# Fitting a nanobody to a Cu(I)-responsive transcriptional regulator

How do you grip a surface where oily side chains sit right beside charged ones? Covering a nonpolar group is usually favorable, but covering a charge strips away its water, and the binder has to offer something in return. That is our problem on this largely helical site of a Cu(I)-responsive transcriptional regulator from Neisseriaceae.

Here is the target, possibly just one domain of the protein: MNISEIAKRSGLSSKMIRDYEKIGLIPAVGRSESGYRQYQEKDLDTLMFIKHARDVDFSLAQIQILLNLKNNPQRTSAQVKQLVGEHIAVLQEKITRLQSMIHTLQSWHDCCQGNDNPECAIIEQLSETQVNPARQG

And here is our starting nanobody: QLQLQESGPGLVKPSETLSLTCTVSGGSVSDRDAYWGWIRQPPGKGLEWIGHIVDGEITEYEPSLENRVTISVDTSKNQFSLKLSSVTAADTAVYYCARDLIGEDDSHRGQGTLVTVSS

The two are predicted to dock like this:
Amino acid sequence: MNISEIAKRSGLSSKMIRDYEKIGLIPAVGRSESGYRQYQEKDLDTLMFIKHARDVDFSLAQIQILLNLKNNPQRTSAQVKQLVGEHIAVLQEKITRLQSMIHTLQSWHDCCQGNDNPECAIIEQLSETQVNPARQG
Amino acid sequence: QLQLQESGPGLVKPSETLSLTCTVSGGSVSDRDAYWGWIRQPPGKGLEWIGHIVDGEITEYEPSLENRVTISVDTSKNQFSLKLSSVTAADTAVYYCARDLIGEDDSHRGQGTLVTVSS
Repeated sequence: MNISEIAKRSGLSSKMIRDYEKIGLIPAVGRSESGYRQYQEKDLDTLMFIKHARDVDFSLAQIQILLNLKNNPQRTSAQVKQLVGEHIAVLQEKITRLQSMIHTLQSWHDCCQGNDNPECAIIEQLSETQVNPARQG
Repeated sequence: QLQLQESGPGLVKPSETLSLTCTVSGGSVSDRDAYWGWIRQPPGKGLEWIGHIVDGEITEYEPSLENRVTISVDTSKNQFSLKLSSVTAADTAVYYCARDLIGEDDSHRGQGTLVTVSS
């Protein structure tokens, strides 16, 4: 299949597919007599694997490890489970940071009157040039 | 305003290791969706791809250079580097560092630095 067909079937842009080939997540593909890239069903399977891993925020380095495990018949499910467990821990840290950001924004929002006047606690806090000593990171 | 600046010795003796550093400003070498690469242009020739590194760990190198090249990242200095071992006169070129983005048509290249391999 050509680049346009595999892009439609995978839901990935043609640029994304070419980049994954360029960085080595998929193998270099053969070309037709006209010089266009020719993809096989196995290339679609690999692209879908990458897409699903990106959907859960795996990094490209982690996806390379996952692809190597997928293609290794000597792999253990313990190896895959450990990688996923480490990734879950990373995502939990992101949740904590996002919750801290929400808490800060909620505090500012609660102090702003939301009226027709130019005075705004939100603008004042964003304009602050000094760190509040009572604030913990 | 992403900026890439190559640095390193302009003269390297045959059989030694060519070592270059690219300093990144206006962006982060830790960007998970960027690949950081090296290309070169030998005198009177076109651009030749050397290799790249993605996410600090995924490397791909030109097959003819694979056994001599190492690309690595230093996040503390916001830099990435090229080491090319066992150089010969054939490795004399202008060397460029480059950044490309996954899924976007946004390529950026440094100004280049001439490296001469000579005894």

The structures are computed, not measured, so every effect on binding that we draw from them is a prediction too. Residues are numbered sequentially along each chain, without an antibody numbering scheme.

At the outset, all three binding loops touch the target. In CDR1, R32 and D33 form salt bridges with the target's D57 and R54. CDR2 lies across target K22, I23 and the stretch from S59 to A61, while CDR3 reaches target K15, D19, K22 and L60. We compare each round with the baseline, meaning the best design so far.

## Round 1: D33E

We begin in CDR1 with D33E, which is predicted to be harmless, with no real gain. Aspartate forms a salt bridge with the target's R54, and glutamate, longer by a methylene, forms the same bridge. The pairing seems to accommodate either length. The baseline keeps D33.

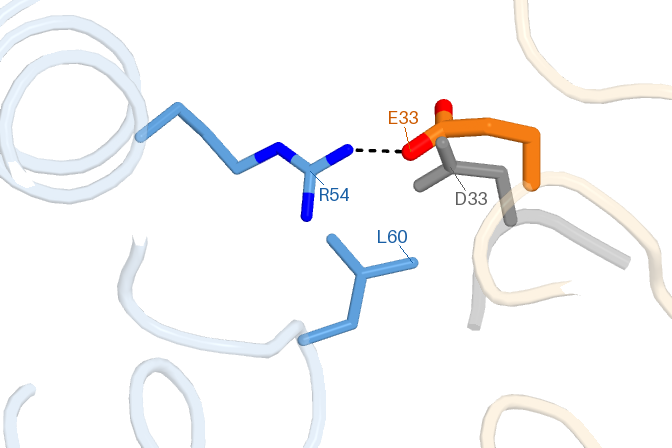
D33E beside target R54 and L60, with the old side chain in gray, the new one in orange and target residues in blue. Dashes in these pictures mark polar contacts in a single prediction; some don't hold up in repeat predictions, and the text doesn't count them.

## Round 2: Y35D

Y35D, also in CDR1, is predicted to be harmful. The tyrosine hydrogen-bonds to target D19 and rests against K22 and I23. With aspartate, the nanobody cannot be placed reliably, so we have no new contacts to read. Plausibly, a short acid gives up nonpolar contact while bringing negative charge toward D19. Y35 stays.

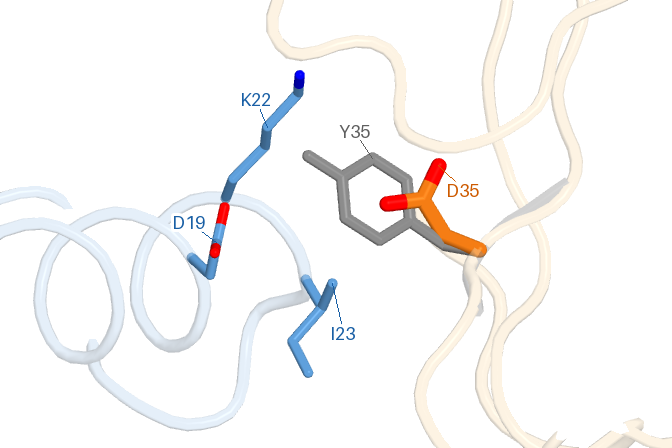
Y35D, with the variant laid onto the earlier design's pose, near target D19, K22 and I23.

## Round 3: E60K

Now a charge reversal in CDR2, E60K, and the prediction is that it is helpful. The glutamate lies against target I23, whereas the lysine hydrogen-bonds to the backbone of target K22. Lysine can donate a hydrogen bond to a backbone carbonyl, which a charged glutamate cannot, and that may explain the gain. K60 enters the baseline.

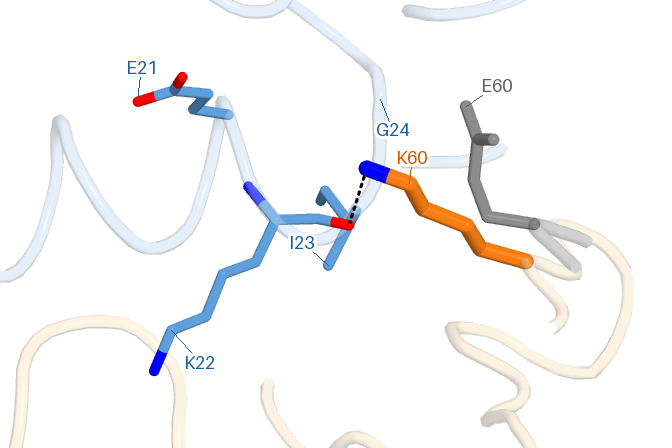
E60K with target E21, K22, I23 and G24.

## Round 4: R32D

Reversing a charge in CDR1 with R32D is predicted to be harmful. The arginine sits near the target's positive R54 and K94, yet it forms a salt bridge with D57 and hydrogen-bonds to the backbone of D57 and F58. Aspartate trades all that for a bridge to R54, while binder I58 picks up contact with target I23.

Notice that relieving an apparent repulsion is not enough. The arginine's bonds to this target loop seem worth more than its awkward neighbors cost, and we keep R32.

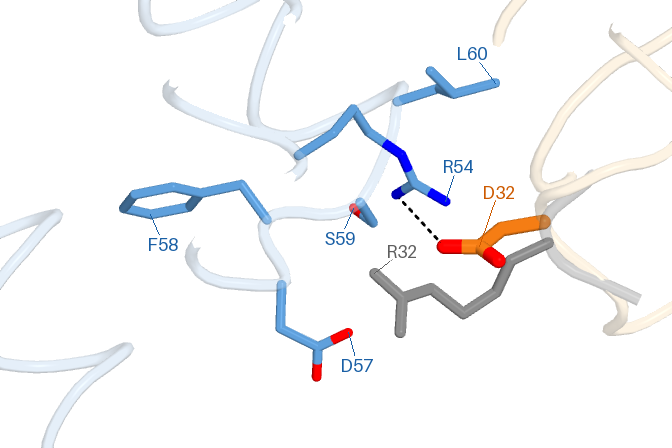
R32D among target R54, D57, F58, S59 and L60.

## Round 5: L101R

Over in CDR3, the mutation L101R is predicted to be helpful. Leucine and arginine both hydrogen-bond to target K15 through their own backbone, and the new side chain finds no partner, so the contacts do not explain the result. We carry R101 forward alongside K60.

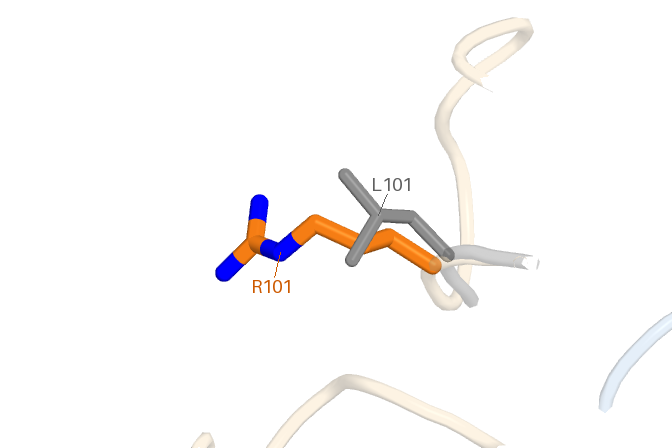
L101R, with no target residue close enough to be drawn.

## Round 6: I102H

Next door in CDR3 comes I102H, predicted to be very harmful. Isoleucine nestles against target D19, Y20 and I23. Histidine still touches D19 and Y20, but exchanges I23 for M16. Elsewhere in the binder, Y35 shifts its hydrogen bond to the backbone of target D19, R32 loses its bond to the backbone of target F58, and D100 gains a salt bridge with target K22.

A likely reading is that a flat, polar ring fits poorly where a branched hydrocarbon meets Y20 and I23. The baseline retains I102.

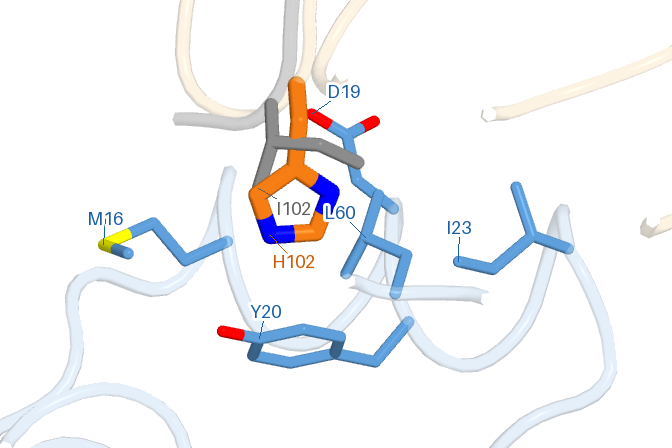
I102H with target M16, D19, Y20, I23 and L60.

## Round 7: I58M

I58M exchanges one nonpolar side chain for another in CDR2, and it is predicted to be helpful. Isoleucine touches target A61, while methionine reaches I23, L25 and Q64. Being longer, unbranched and flexible, methionine can probably settle onto surface that isoleucine covers poorly. M58 joins the baseline.

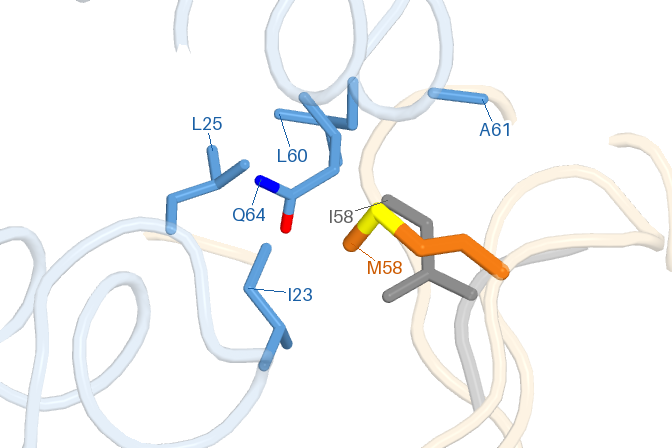
I58M with target I23, L25, L60, A61 and Q64.

## Round 8: R32I and V54L

Here R32I in CDR1 arrives with V54L in CDR2, a pair predicted to be strongly harmful. Isoleucine gives up the arginine's salt bridge to target D57 and its bonds to the D57 and F58 backbone, and merely grazes target L60. Leucine contacts target I23 and L60, just as valine does.

The effects spread. Binder D55 loses hydrogen bonds to target S59 and the L60 backbone, along with its packing against A61. Binder D100 gains bridges to target K15 and K22 but comes close to the negative D19. Lost polar bonds along the target's D57 to L60 stretch are a plausible cause, echoing round 4, although we cannot divide the blame between the mutations. Neither is kept.

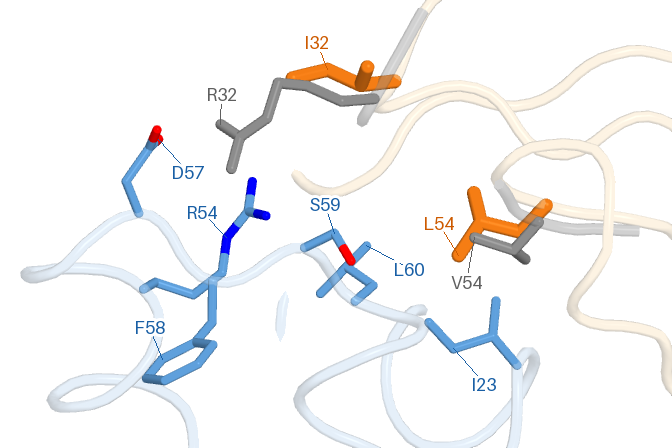
R32I and V54L with target I23, R54, D57, F58, S59 and L60.

## Round 9: D33E

D33E returns to CDR1 on the current baseline, and again it is predicted to be harmless, changing little. Either acid pairs with target R54. Binder R32 is no longer close to that arginine, and binder I102 loses touch with target M16, with no evident net effect. We stay with D33.

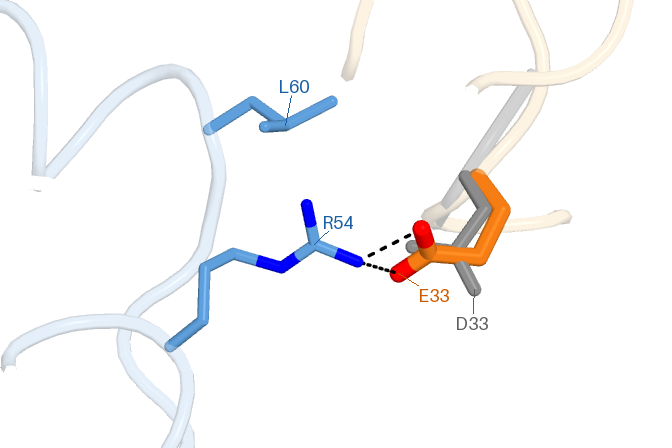
D33E near target R54 and L60.

## Round 10: H52G

Removing a CDR2 side chain with H52G is predicted to be harmful. Histidine hydrogen-bonds to the backbone of target K22 and leans on I23, while glycine makes no lasting contact. Binder Y35 also lets go of target D19, and binder D55 loses its bond to target S59.

New contacts, from binder K60 to target I23 and from binder D100 to target K22, apparently do not compensate. Glycine may leave a gap and loosen its neighbors. H52 remains.

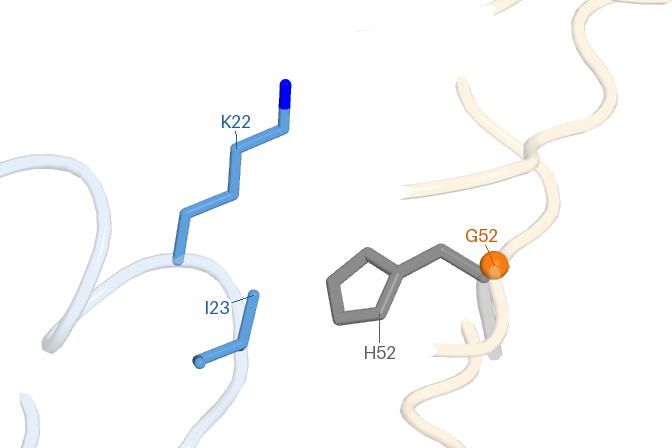
H52G beside target K22 and I23.

## Round 11: G103Q

G103Q adds a side chain to CDR3, and the predicted effect is harmful. Glycine hydrogen-bonds to target D19 through its backbone. Glutamine preserves that bond and adds contact with target M16, while the backbone of binder R101 gains a bond to target K15.

These contacts offer no explanation for the loss. Perhaps the loop pays a price to accommodate a long side chain. The baseline keeps its glycine.

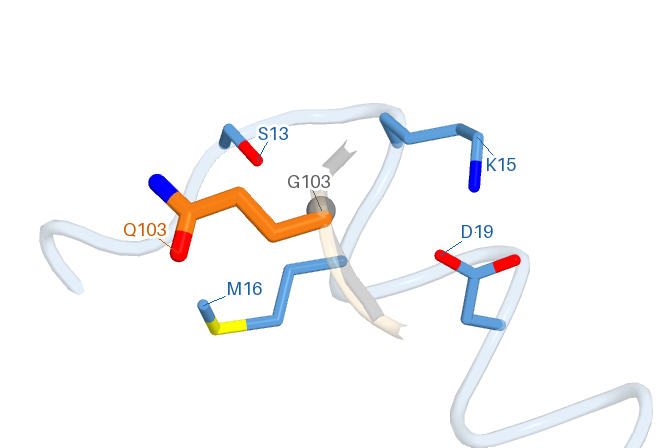
G103Q with target S13, K15, M16 and D19.

## Round 12: H52W

Back in CDR2, H52W is predicted to be harmless, about level with the baseline. Tryptophan only brushes target K22, giving up histidine's bond to the K22 backbone and its contact with I23. Binder K60 likewise loses its bond to that backbone and settles against target I23 and G24. Binder I102 leaves I23, and D100 gains a bridge to target K15.

Histidine's particular hydrogen bond therefore looks dispensable, perhaps so long as some side chain occupies the space. With no gain, H52 stays.

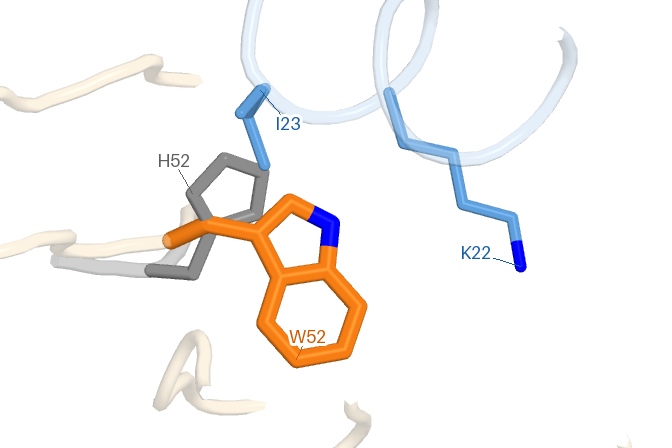
H52W beside target K22 and I23.

## Round 13: H52V and D55E

Together, the CDR2 mutations H52V and D55E are predicted to be harmless but no improvement. Valine keeps histidine's contact with target I23 and drops the bond to the K22 backbone. Glutamate reproduces aspartate's hydrogen bonds to target S59 and the backbone of L60 and A61, without the packing against A61.

Binder K60 and D100 rearrange as in round 12, and I102 loses contact with target M16 and I23. Each replacement may preserve enough of the old role, though opposing effects could also cancel. The baseline is unchanged.

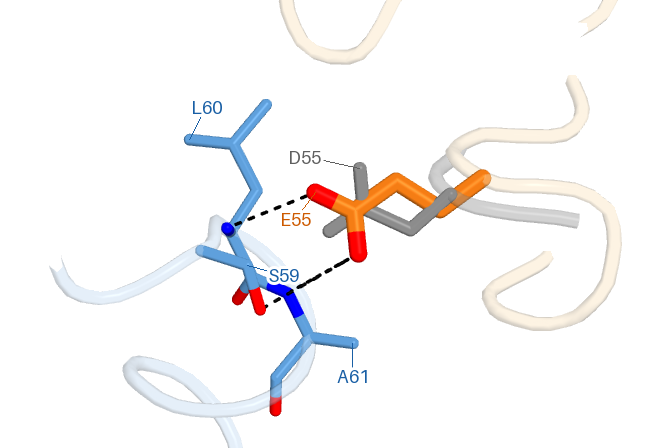
D55E with target S59, L60 and A61.

## Round 14: Y35I and E57V

Y35I in CDR1 comes with E57V in CDR2, and this combination is predicted to be helpful. Isoleucine gives up tyrosine's hydrogen bond and packing with target D19, and lies against K22 and I23. Valine only skims target A61, where glutamate makes fuller contact. Meanwhile, binder M58 trades target Q64 for L60, and binder D100 gains a bridge to target K15 while approaching the like charge of D19.

Set beside round 2, this suggests that position 35 needs nonpolar bulk more than a hydrogen bond. But neither mutation is tested alone, so the credit belongs to the pair. Both enter the baseline.

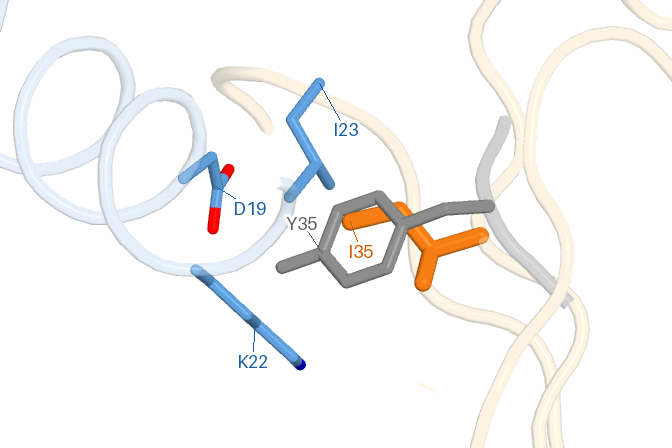
Y35I with target D19, K22 and I23.

## Round 15: G103D

For G103D in CDR3, the prediction is harmless, with essentially no change. Aspartate retains glycine's backbone bond to target D19, adds a hydrogen bond to S13 and touches M16, which binder I102 no longer contacts. The bond to S13 may offset the cost of fitting a short side chain here. G103 stays.

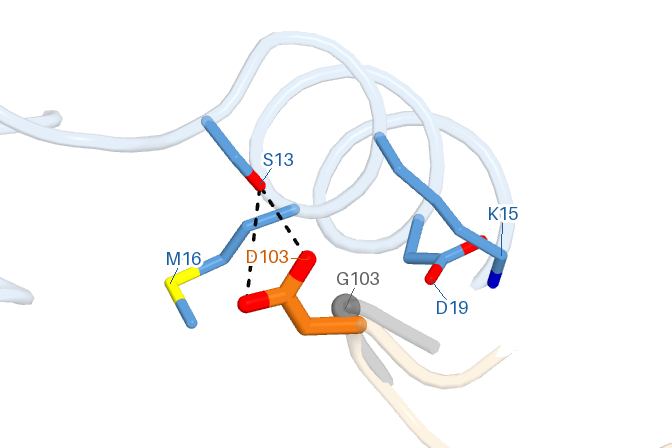
G103D with target S13, K15, M16 and D19.

## Round 16: G103Y

At the same CDR3 position, G103Y is predicted to be harmful. Tyrosine lies against target M16 and hydrogen-bonds to R54, but the backbone bond to D19 disappears, and binder I102 again loses M16. As with glutamine, a larger side chain seems to cost more than its new contacts return. We keep the glycine.

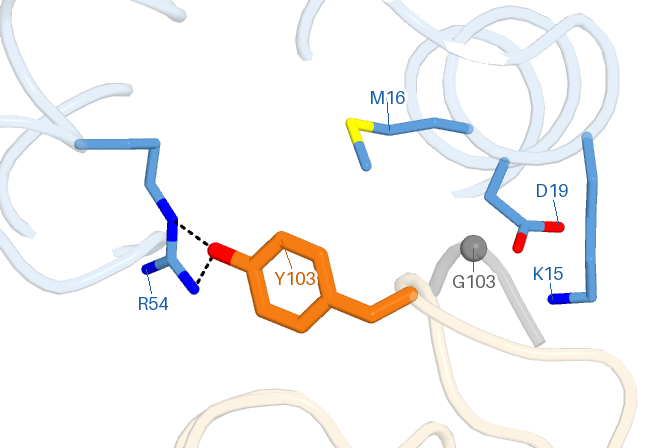
G103Y with target K15, M16, D19 and R54.

## Putting together Y35I, E57V, I58M, E60K and L101R

The best design overall is the one from round 14, carrying these five mutations. It is predicted to bind far better than the starting nanobody, and its interface is modeled with confidence.

Here is its sequence: QLQLQESGPGLVKPSETLSLTCTVSGGSVSDRDAIWGWIRQPPGKGLEWIGHIVDGVMTKYEPSLENRVTISVDTSKNQFSLKLSSVTAADTAVYYCARDRIGEDDSHRGQGTLVTVSS

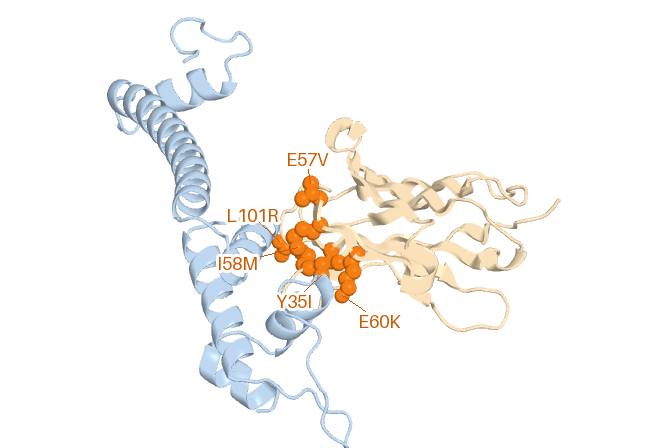
The whole final complex, with the target in pale blue, the binder in pale orange and the side chains that differ from the start as orange spheres.

So what does this target want? The predictions favor nonpolar side chains over the patch around its I23 and L60. Binder I102 spreads across that patch, V54 touches I23, and a flexible M58 extends to target L25. I35 also covers I23, and is favored in company with V57.

Around the patch, the models favor polar groups with specific partners: binder R32 with target D57 and its backbone, an acid at 33 with target R54, an acid at 55 with target S59 and the nearby backbone, and a lysine at 60 with the backbone of target K22. Arginine is also preferred to leucine at binder position 101, for reasons the contacts leave open.

As for what to avoid in the binder, the predictions argue against giving up R32, putting aspartate at 35 or histidine at 102, and stripping position 52 down to glycine. At 103 they favor staying small, with glycine or aspartate, even when a larger residue appears to touch more of the target.